Editing a nanobody against a bacterial acylphosphatase

The target is an acylphosphatase from the bacterial candidate phyla, possibly one domain of the full protein. Its binding site combines a helical face with neighbouring strands.

Target sequence: MKTYEILVKGYVQGVGFRYFVQRLAKKIGVKGYVKNLYSGDVLIIAQGENFQLEDFLKRVKTEHPYAEVNEMLIKEIQSSEFDDFTIEY

Starting nanobody: QVQLVESGGGSVQAGGSLRLSCAASGQSGILWLMGWFRQAPGKEREGVAALDTVDGKTYYADSVKGRFTVSLDNAKNTVYLQMNSLKPEDTALYYCAAANFYTIEALSPSKYQYWGQGTQVTVSA

The two are predicted to dock like this:
Amino acid sequence: MKTYEILVKGYVQGVGFRYFVQRLAKKIGVKGYVKNLYSGDVLIIAQGENFQLEDFLKRVKTEHPYAEVNEMLIKEIQSSEFDDFTIEY
Amino acid sequence: QVQLVESGGGSVQAGGSLRLSCAASGQSGILWLMGWFRQAPGKEREGVAALDTVDGKTYYADSVKGRFTVSLDNAKNTVYLQMNSLKPEDTALYYCAAANFYTIEALSPSKYQYWGQGTQVTVSA
Repeated sequence: MKTYEILVKGYVQGVGFRYFVQRLAKKIGVKGYVKNLYSGDVLIIAQGENFQLEDFLKRVKTEHPYAEVNEMLIKEIQSSEFDDFTIEY
Repeated sequence: QVQLVESGGGSVQAGGSLRLSCAASGQSGILWLMGWFRQAPGKEREGVAALDTVDGKTYYADSVKGRFTVSLDNAKNTVYLQMNSLKPEDTALYYCAAANFYTIEALSPSKYQYWGQGTQVTVSA
């Protein structure tokens, strides 16, 4: 069980990206949240087992039909346990 | 502290092959990109090949497409560069590099944080 802070840069707002991320996280079993940042970036807090997080990172990079993911910065963080995956504002 | 150690360089005649290895060790988070760069005397360091360790996608400079193959052995934390059909123009000091984040600019040296010391490849006519 790990928690990642993921900063996603590119053309990632205004294209349904947060909804895509939430749906993907629920499918894989990743907990946490996703939030649009004022900068135009998307912040994801993702908690799960290593195999879940690896699958999640791959699909966040590749599977949205309209987003353009140019960079993904990852930092392992400590956090309390999440029980769902939410969109935060 | 990530450490990258290249090996496999040497001298070969044109048309020959070499395989470079780069072993990664030390404490790190994810090494998202691993790549090969080269610098010939009097030239800027340039991207040769890179591999995204998360999705397996590979990136190649146009000058090496079809001749070079980058690959990863996860069990050994080792990235390889298979270099076939070598040309004198491939003569350079070859560096292994790693980035701890994903960028679409996978062949840009400025995006990489960790560098090896380099291994010399020399291709005679």

Numbering is sequential along each chain, and every edit is in the nanobody. The target's helical face bears Glu54, Leu57, Lys58 and Lys61, while a strand runs from Val69 to Ile74. All structures and binding changes here come from a model's predictions, not from measurement. Each candidate is built from and compared with the template, the best design so far, initially the starting nanobody.

1. With proline in place of Trp32, tyrosine in place of Phe101 and leucine in place of Ile104, one would expect far weaker binding. No reliable pose emerges. In CDR1, Trp32 rests on target Leu57, Met72 and Ile74; in CDR3, Phe101 and Ile104 meet target Leu73 and Asn70. Proline shrinks the first side chain and constrains its backbone, but blame cannot be apportioned.

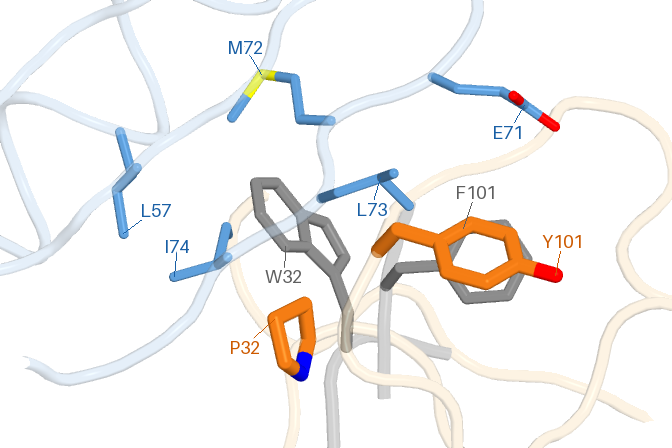
Tyrosine in place of Phe101 and proline in place of Trp32 near target Leu57, Met72, Leu73 and Ile74, with old side chains gray, new ones orange and target residues blue. Only one of the repeated predictions is pictured each time, with dashes for its possible hydrogen bonds; the text goes by what most predictions agree on, which may be fewer bonds.

2. With methionine in place of Asp52, affinity is estimated to be much lower, and the pose becomes uncertain. This CDR2 aspartate forms a salt bridge with target Lys61. Methionine cannot, and apparently offers nothing in compensation, although one substitution cannot separate charge from shape.

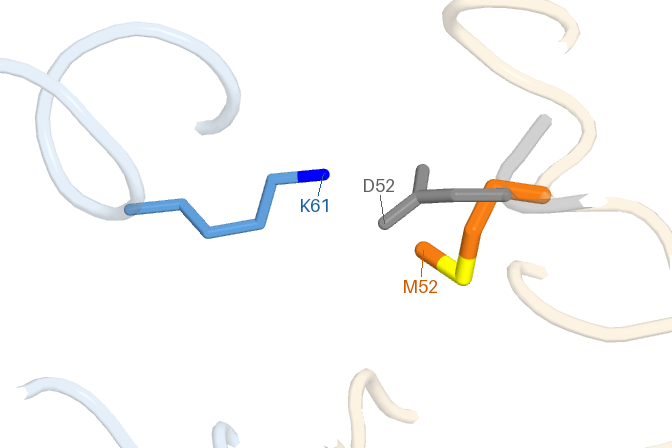
Methionine in place of Asp52, beside target Lys61.

3. Should tryptophan stand in place of both Ile30 and Tyr102, and alanine in place of Ile104, predicted recognition will deteriorate sharply. The model cannot place this candidate confidently. Ile30 only grazes the target, but Tyr102 lies against target Lys61 and Val69 through Met72, where a larger ring may fit poorly.

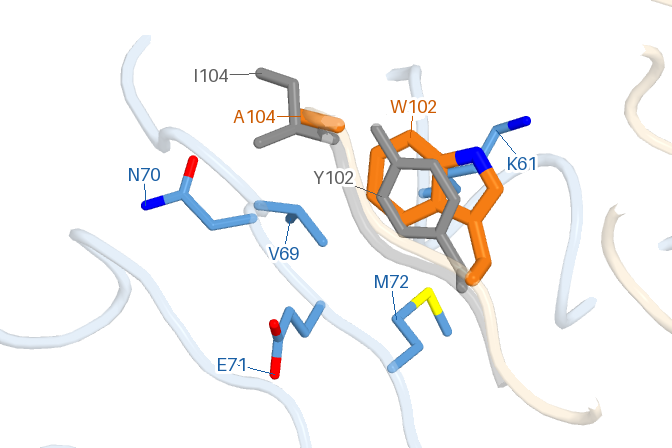
Tryptophan in place of Tyr102 and alanine in place of Ile104, near target Lys61 and Val69 through Met72.

4. For glycine in place of Thr103, alanine in place of Ile104 and aspartate in place of Gln113, the computed binding call is a large loss, with no dependable pose. Gln113 has no regular contact, whereas Thr103 hydrogen-bonds to target Glu71 and Ile104 leans on target Asn70. Trimming both plausibly loosens CDR3.

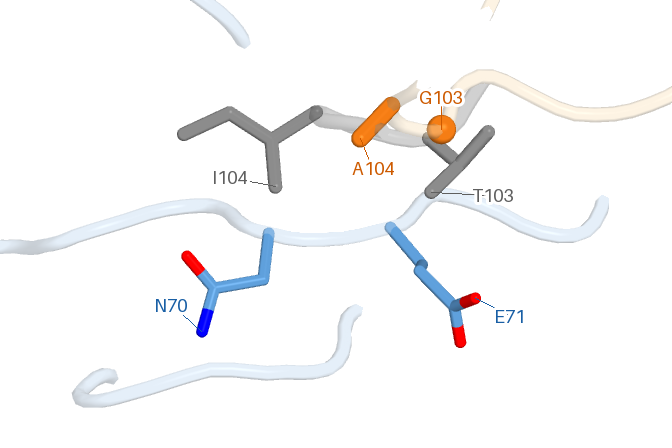
Glycine in place of Thr103 and alanine in place of Ile104, beside target Asn70 and Glu71.

5. Leucine in place of Val54 is a probable improvement in predicted binding. Valine touches target Leu57 and Lys58; leucine keeps Leu57 and reaches target Glu54 instead of Lys58, although binder Asp55 stops packing against target Lys61. The longer hydrophobic side chain seems to suit the helix better. This candidate becomes the template.

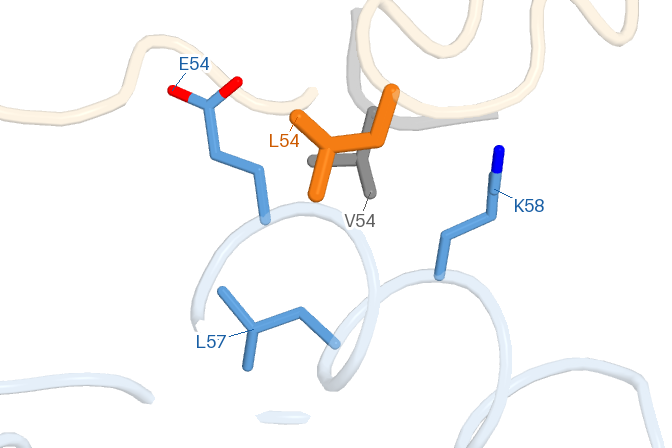
Leucine in place of Val54, beside target Glu54, Leu57 and Lys58.

6. With threonine in place of Ser28, histidine in place of Asn100 and leucine in place of Phe101, modelled binding is stronger. Position 28 stays off the interface and position 101 keeps target Leu73. Where asparagine skims target Ile74, His100 makes a backbone hydrogen bond, possibly extending the pairing with the strand. Binder Trp32 gains target Lys61, while Tyr102 loses some strand packing. No edit can be credited alone, and all three enter the template.

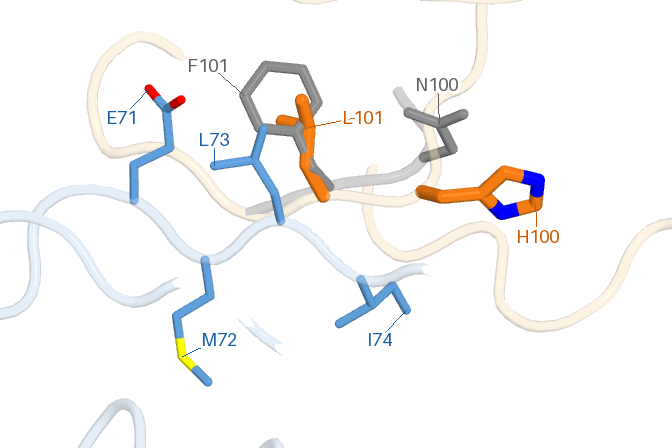
Leucine in place of Phe101 and histidine in place of Asn100, along target Glu71 through Ile74.

7. With leucine in place of Ile30, phenylalanine in place of Leu54 and histidine in place of Thr103, one would expect a much looser hold. The pose is unresolved. Ile30 now nestles against target Tyr4, Glu54 and Ile74, so all three edits reshape contacting residues, and either new ring could crowd the interface.

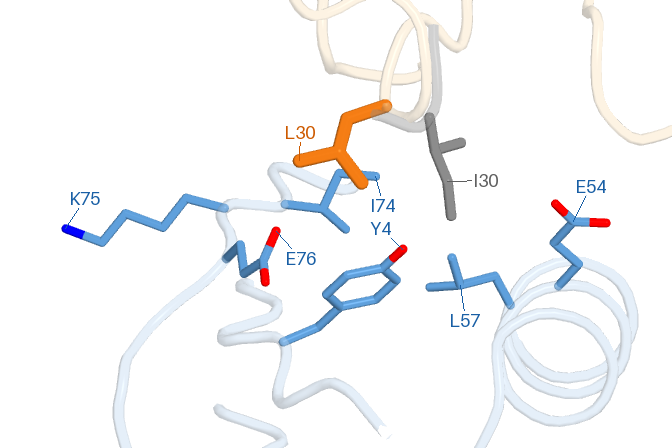
Leucine in place of Ile30, near target Tyr4, Glu54, Leu57 and Ile74.

8. With leucine in place of both Ile30 and Ile104, and glutamate in place of Asp55, estimated affinity is far below the template's. No trustworthy pose results. Asp55 touches target Lys58 and pairs with target Lys61, and glutamate preserves its charge. Since the leucines also preserve hydrophobicity, side-chain length or branching may matter.

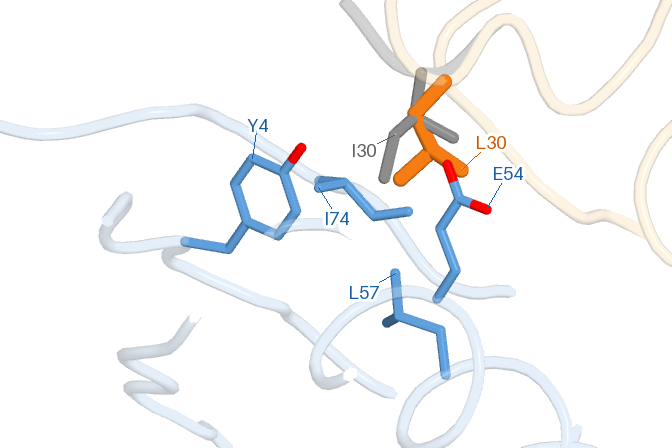
Leucine in place of Ile30, with target Tyr4, Glu54, Leu57 and Ile74.

9. Should valine stand in place of Ile30, leucine in place of Asp52 and glutamate in place of Asp55, recognition is predicted to decline steeply. The model settles on no convincing pose. One salt bridge to target Lys61 is removed, the other's side chain lengthened and the CDR1 contact shortened; their effects cannot be separated.

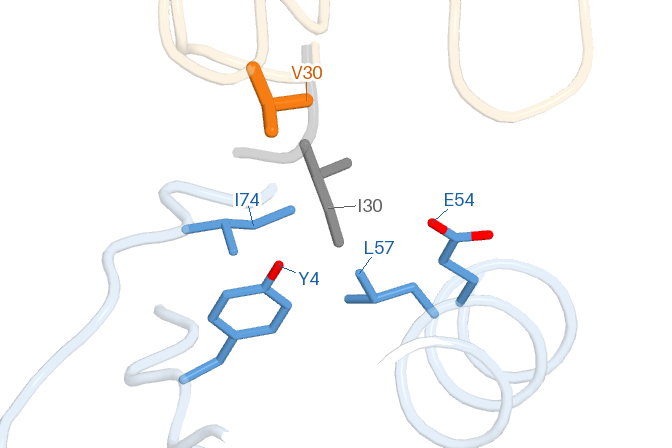
Valine in place of Ile30, near target Tyr4, Glu54, Leu57 and Ile74.

10. For arginine in place of Ile30, tyrosine in place of Leu54 and proline in place of Leu101, the predicted result is a heavy loss. Arg30 trades hydrophobic packing for a salt bridge with target Glu54, and Tyr54 meets target Lys58 instead of Leu57. Pro101 retains target Leu73, but the hydrogen bonds from binder His100 and Thr103 vanish. The new charge pair apparently cannot offset these losses.

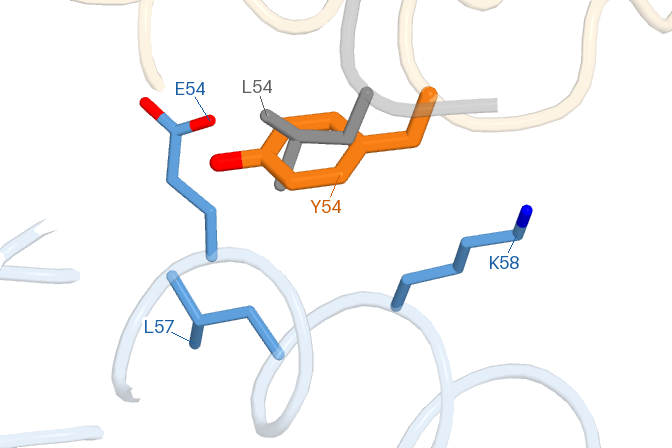
Tyrosine in place of Leu54, beside target Glu54, Leu57 and Lys58.

11. Tryptophan in place of Leu101, methionine in place of Tyr102 and arginine in place of Lys111 probably impair binding severely, by the model's estimate. Trp101 keeps target Leu73, Arg111 keeps the salt bridge with target Glu71, and Met102 touches more of the strand than tyrosine does. However, binder His100 and Thr103 lose their hydrogen bonds, which may matter more than the extra packing.

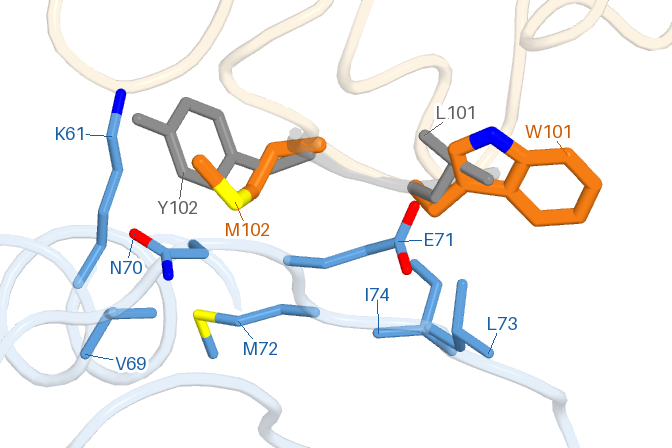
Methionine in place of Tyr102 and tryptophan in place of Leu101, along target Lys61 and Val69 through Ile74.

12. With leucine in place of Trp32, phenylalanine in place of Asp52 and arginine in place of Glu105, predicted binding is stronger. Leu32 keeps only target Ile74, and position 105 remains without steady contact. Phe52 exchanges the salt bridge for packing on target Lys61, whose hydrocarbon stem can support a ring. Binder Ile30, Leu54 and Leu101 gain target Leu57, Lys58 and Glu71, respectively. The smaller residue 32 may make room for the ring, though that is untested. All three edits join the template.

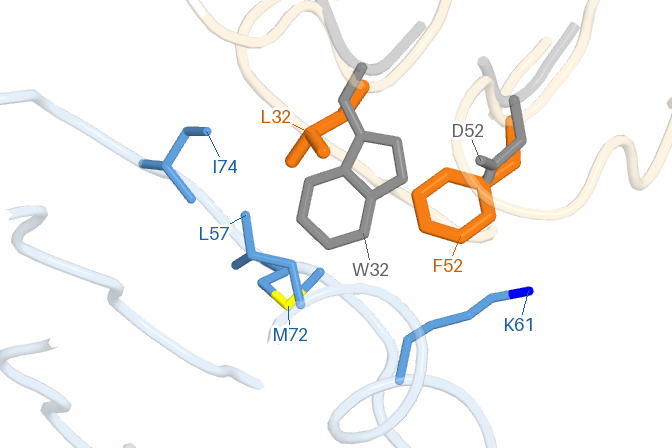
Leucine in place of Trp32 and phenylalanine in place of Asp52, near target Leu57, Lys61, Met72 and Ile74.

13. With tyrosine in place of Phe52, asparagine in place of Asp55 and threonine in place of Ile104, one would expect much weaker binding. Tyr52 and Thr104 keep their predecessors' contacts, but neutral Asn55 only brushes target Lys58 and Lys61. The lost salt bridge is a plausible cause, though it is not isolated.

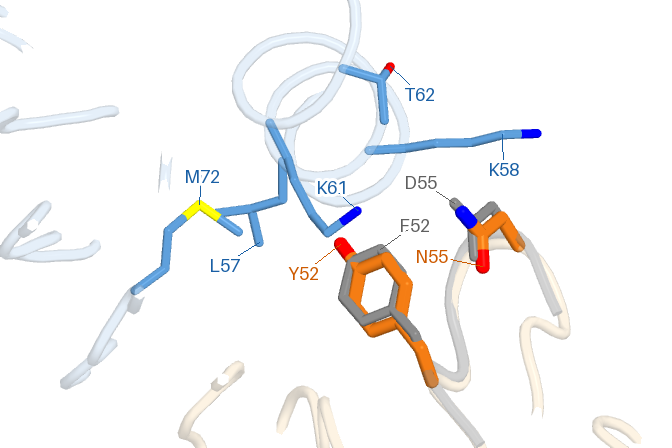
Tyrosine in place of Phe52 and asparagine in place of Asp55, near target Leu57, Lys58, Lys61 and Thr62.

14. With isoleucine in place of Lys111, affinity is estimated to be lower. The salt bridge with target Glu71 disappears, and isoleucine finds no lasting partner. Binder Thr103 also lets go of Glu71, suggesting that the lysine helps hold this polar cluster together.

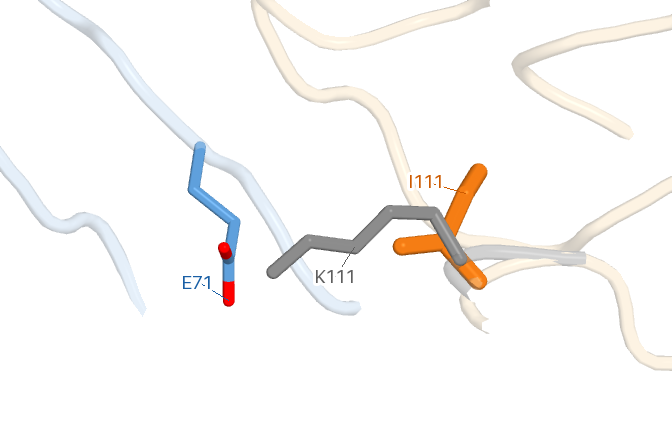
Isoleucine in place of Lys111, near target Glu71.

15. Should isoleucine stand in place of Leu32, alanine in place of Leu54 and phenylalanine in place of Ile104, modelled recognition will worsen greatly. No pose is well supported. Alanine is probably too short to span target Glu54, Leu57 and Lys58, but the altered shapes facing target Ile74 and Asn70 could also contribute.

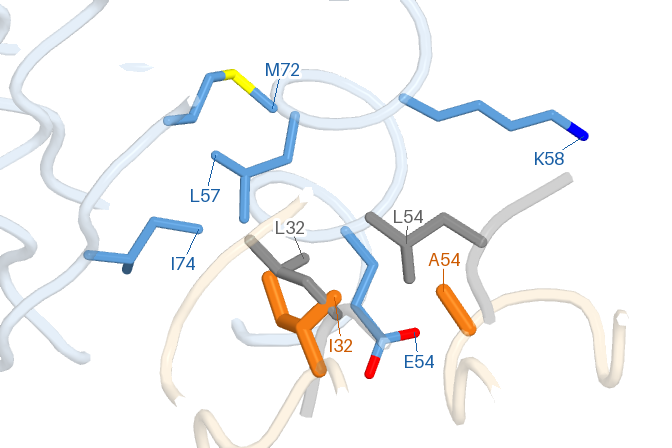
Alanine in place of Leu54 and isoleucine in place of Leu32, near target Glu54, Leu57, Lys58, Met72 and Ile74.

16. For serine in place of Leu54, the computed binding call is a large loss. Leucine covers target Glu54, Leu57 and Lys58, whereas serine scarcely reaches Lys58. This single edit suggests that the helix needs a hydrophobic partner of sufficient length.

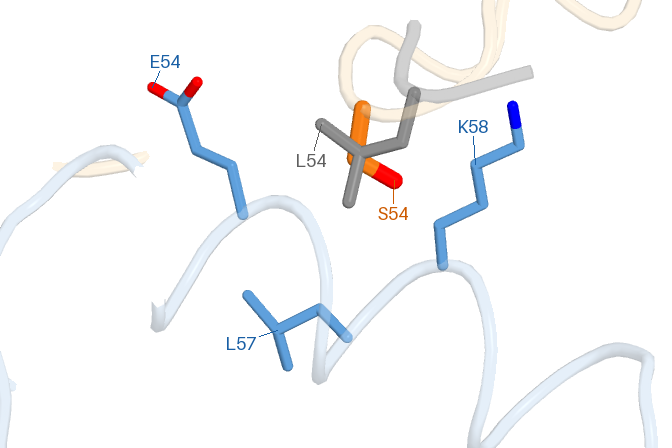
Serine in place of Leu54, beside target Glu54, Leu57 and Lys58.

17. Threonine in place of Phe52 is a probable major impairment of predicted binding. Threonine does not reach target Lys61, and binder Leu54 and Asp55 each lose a helix contact. The ring apparently supports the seating of CDR2 as a whole.

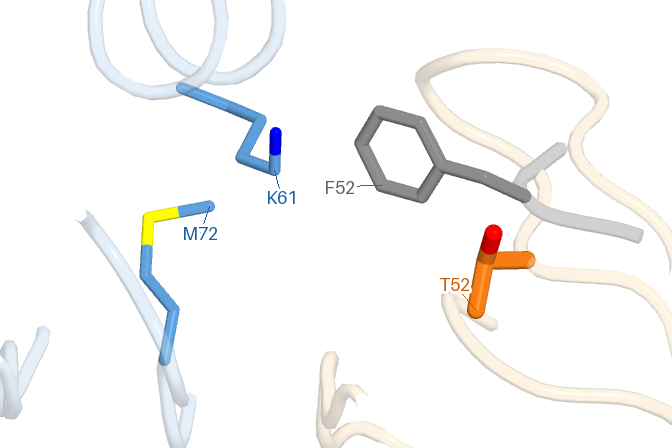
Threonine in place of Phe52, near target Lys61 and Met72.

18. With glutamate in place of Tyr102, predicted binding is far weaker. Glutamate keeps the backbone bond to target Met72 and gains a salt bridge with target Lys61, but gives up packing on target Val69, Glu71 and Met72. Binder Phe52 also loses Lys61. A broad ring between helix and strand seems worth more than the added charge pair.

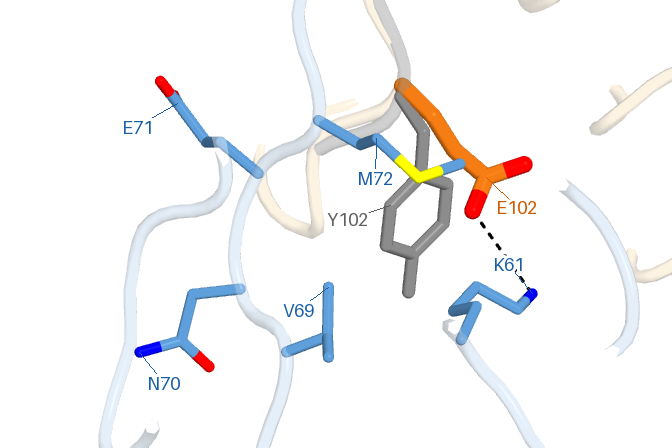
Glutamate in place of Tyr102, near target Lys61 and Val69 through Met72.

19. With glutamate in place of the binder's Lys57, tryptophan in place of Leu101 and lysine in place of Thr103, one would expect weaker binding. Glu57 forms a salt bridge with target Lys61, but binder Asp55 loses its own. Trp101 hydrogen-bonds to target Glu71, while Lys103 gives up threonine's bond there and binder Ile104 stops packing on target Asn70. The new interactions appear only to displace existing ones.

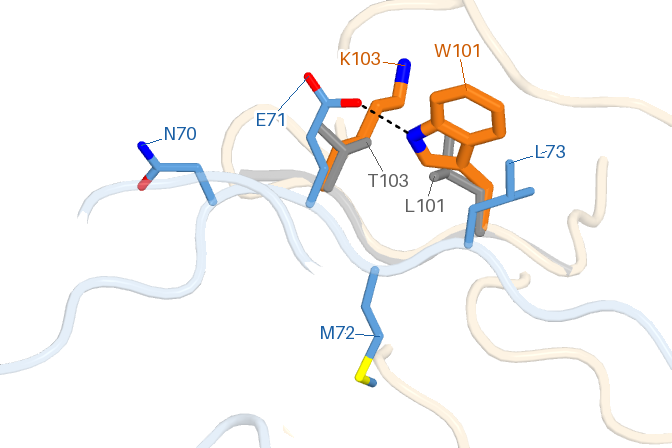
Tryptophan in place of Leu101 and lysine in place of Thr103, along target Asn70 through Leu73.

The best design overall is candidate 12, which also carries the edits of candidates 5 and 6. It has a confidently modelled interface and is predicted to bind far better than the starting nanobody.

Final sequence: QVQLVESGGGSVQAGGSLRLSCAASGQTGILLLMGWFRQAPGKEREGVAALFTLDGKTYYADSVKGRFTVSLDNAKNTVYLQMNSLKPEDTALYYCAAAHLYTIRALSPSKYQYWGQGTQVTVSA

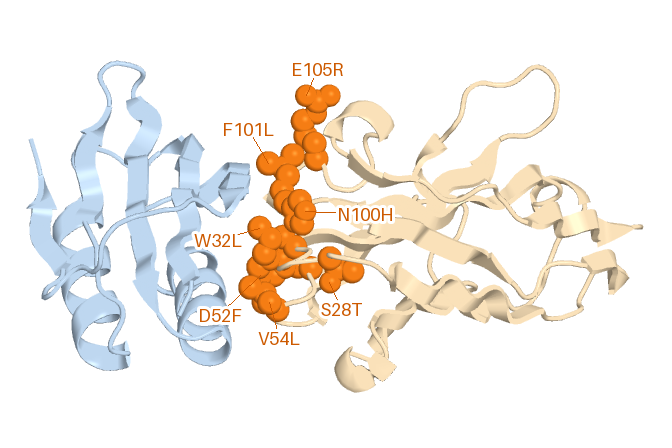
The whole final complex, with the target pale blue, the binder pale orange and side chains that differ from the start as orange spheres.

Against the target's helix, the predictions favor a medium-sized hydrophobic residue at binder position 54, leucine being the best tried. Target Lys61 is best served by phenylalanine at 52, in the company of Leu32, with aspartate at 55 supplying the counter-charge. Binder Ile30 and Leu32 provide aliphatic cover for target Ile74.

Along the strand, the predictions favor backbone hydrogen bonds from binder positions 100, 102 and 104 to target Ile74, Met72 and Asn70. The favored side chains are leucine at 101 on target Leu73, tyrosine at 102 between helix and strand, and Thr103 and Lys111 as hydrogen-bond donor and positive partner for target Glu71. The predictions discourage small polar residues at 54, methionine or threonine at 52, removal of the charge at 111, and new salt bridges bought at the cost of packing. Ile30, Asp55, Thr103 and Ile104 also seem best retained, although they are only ever edited in combination.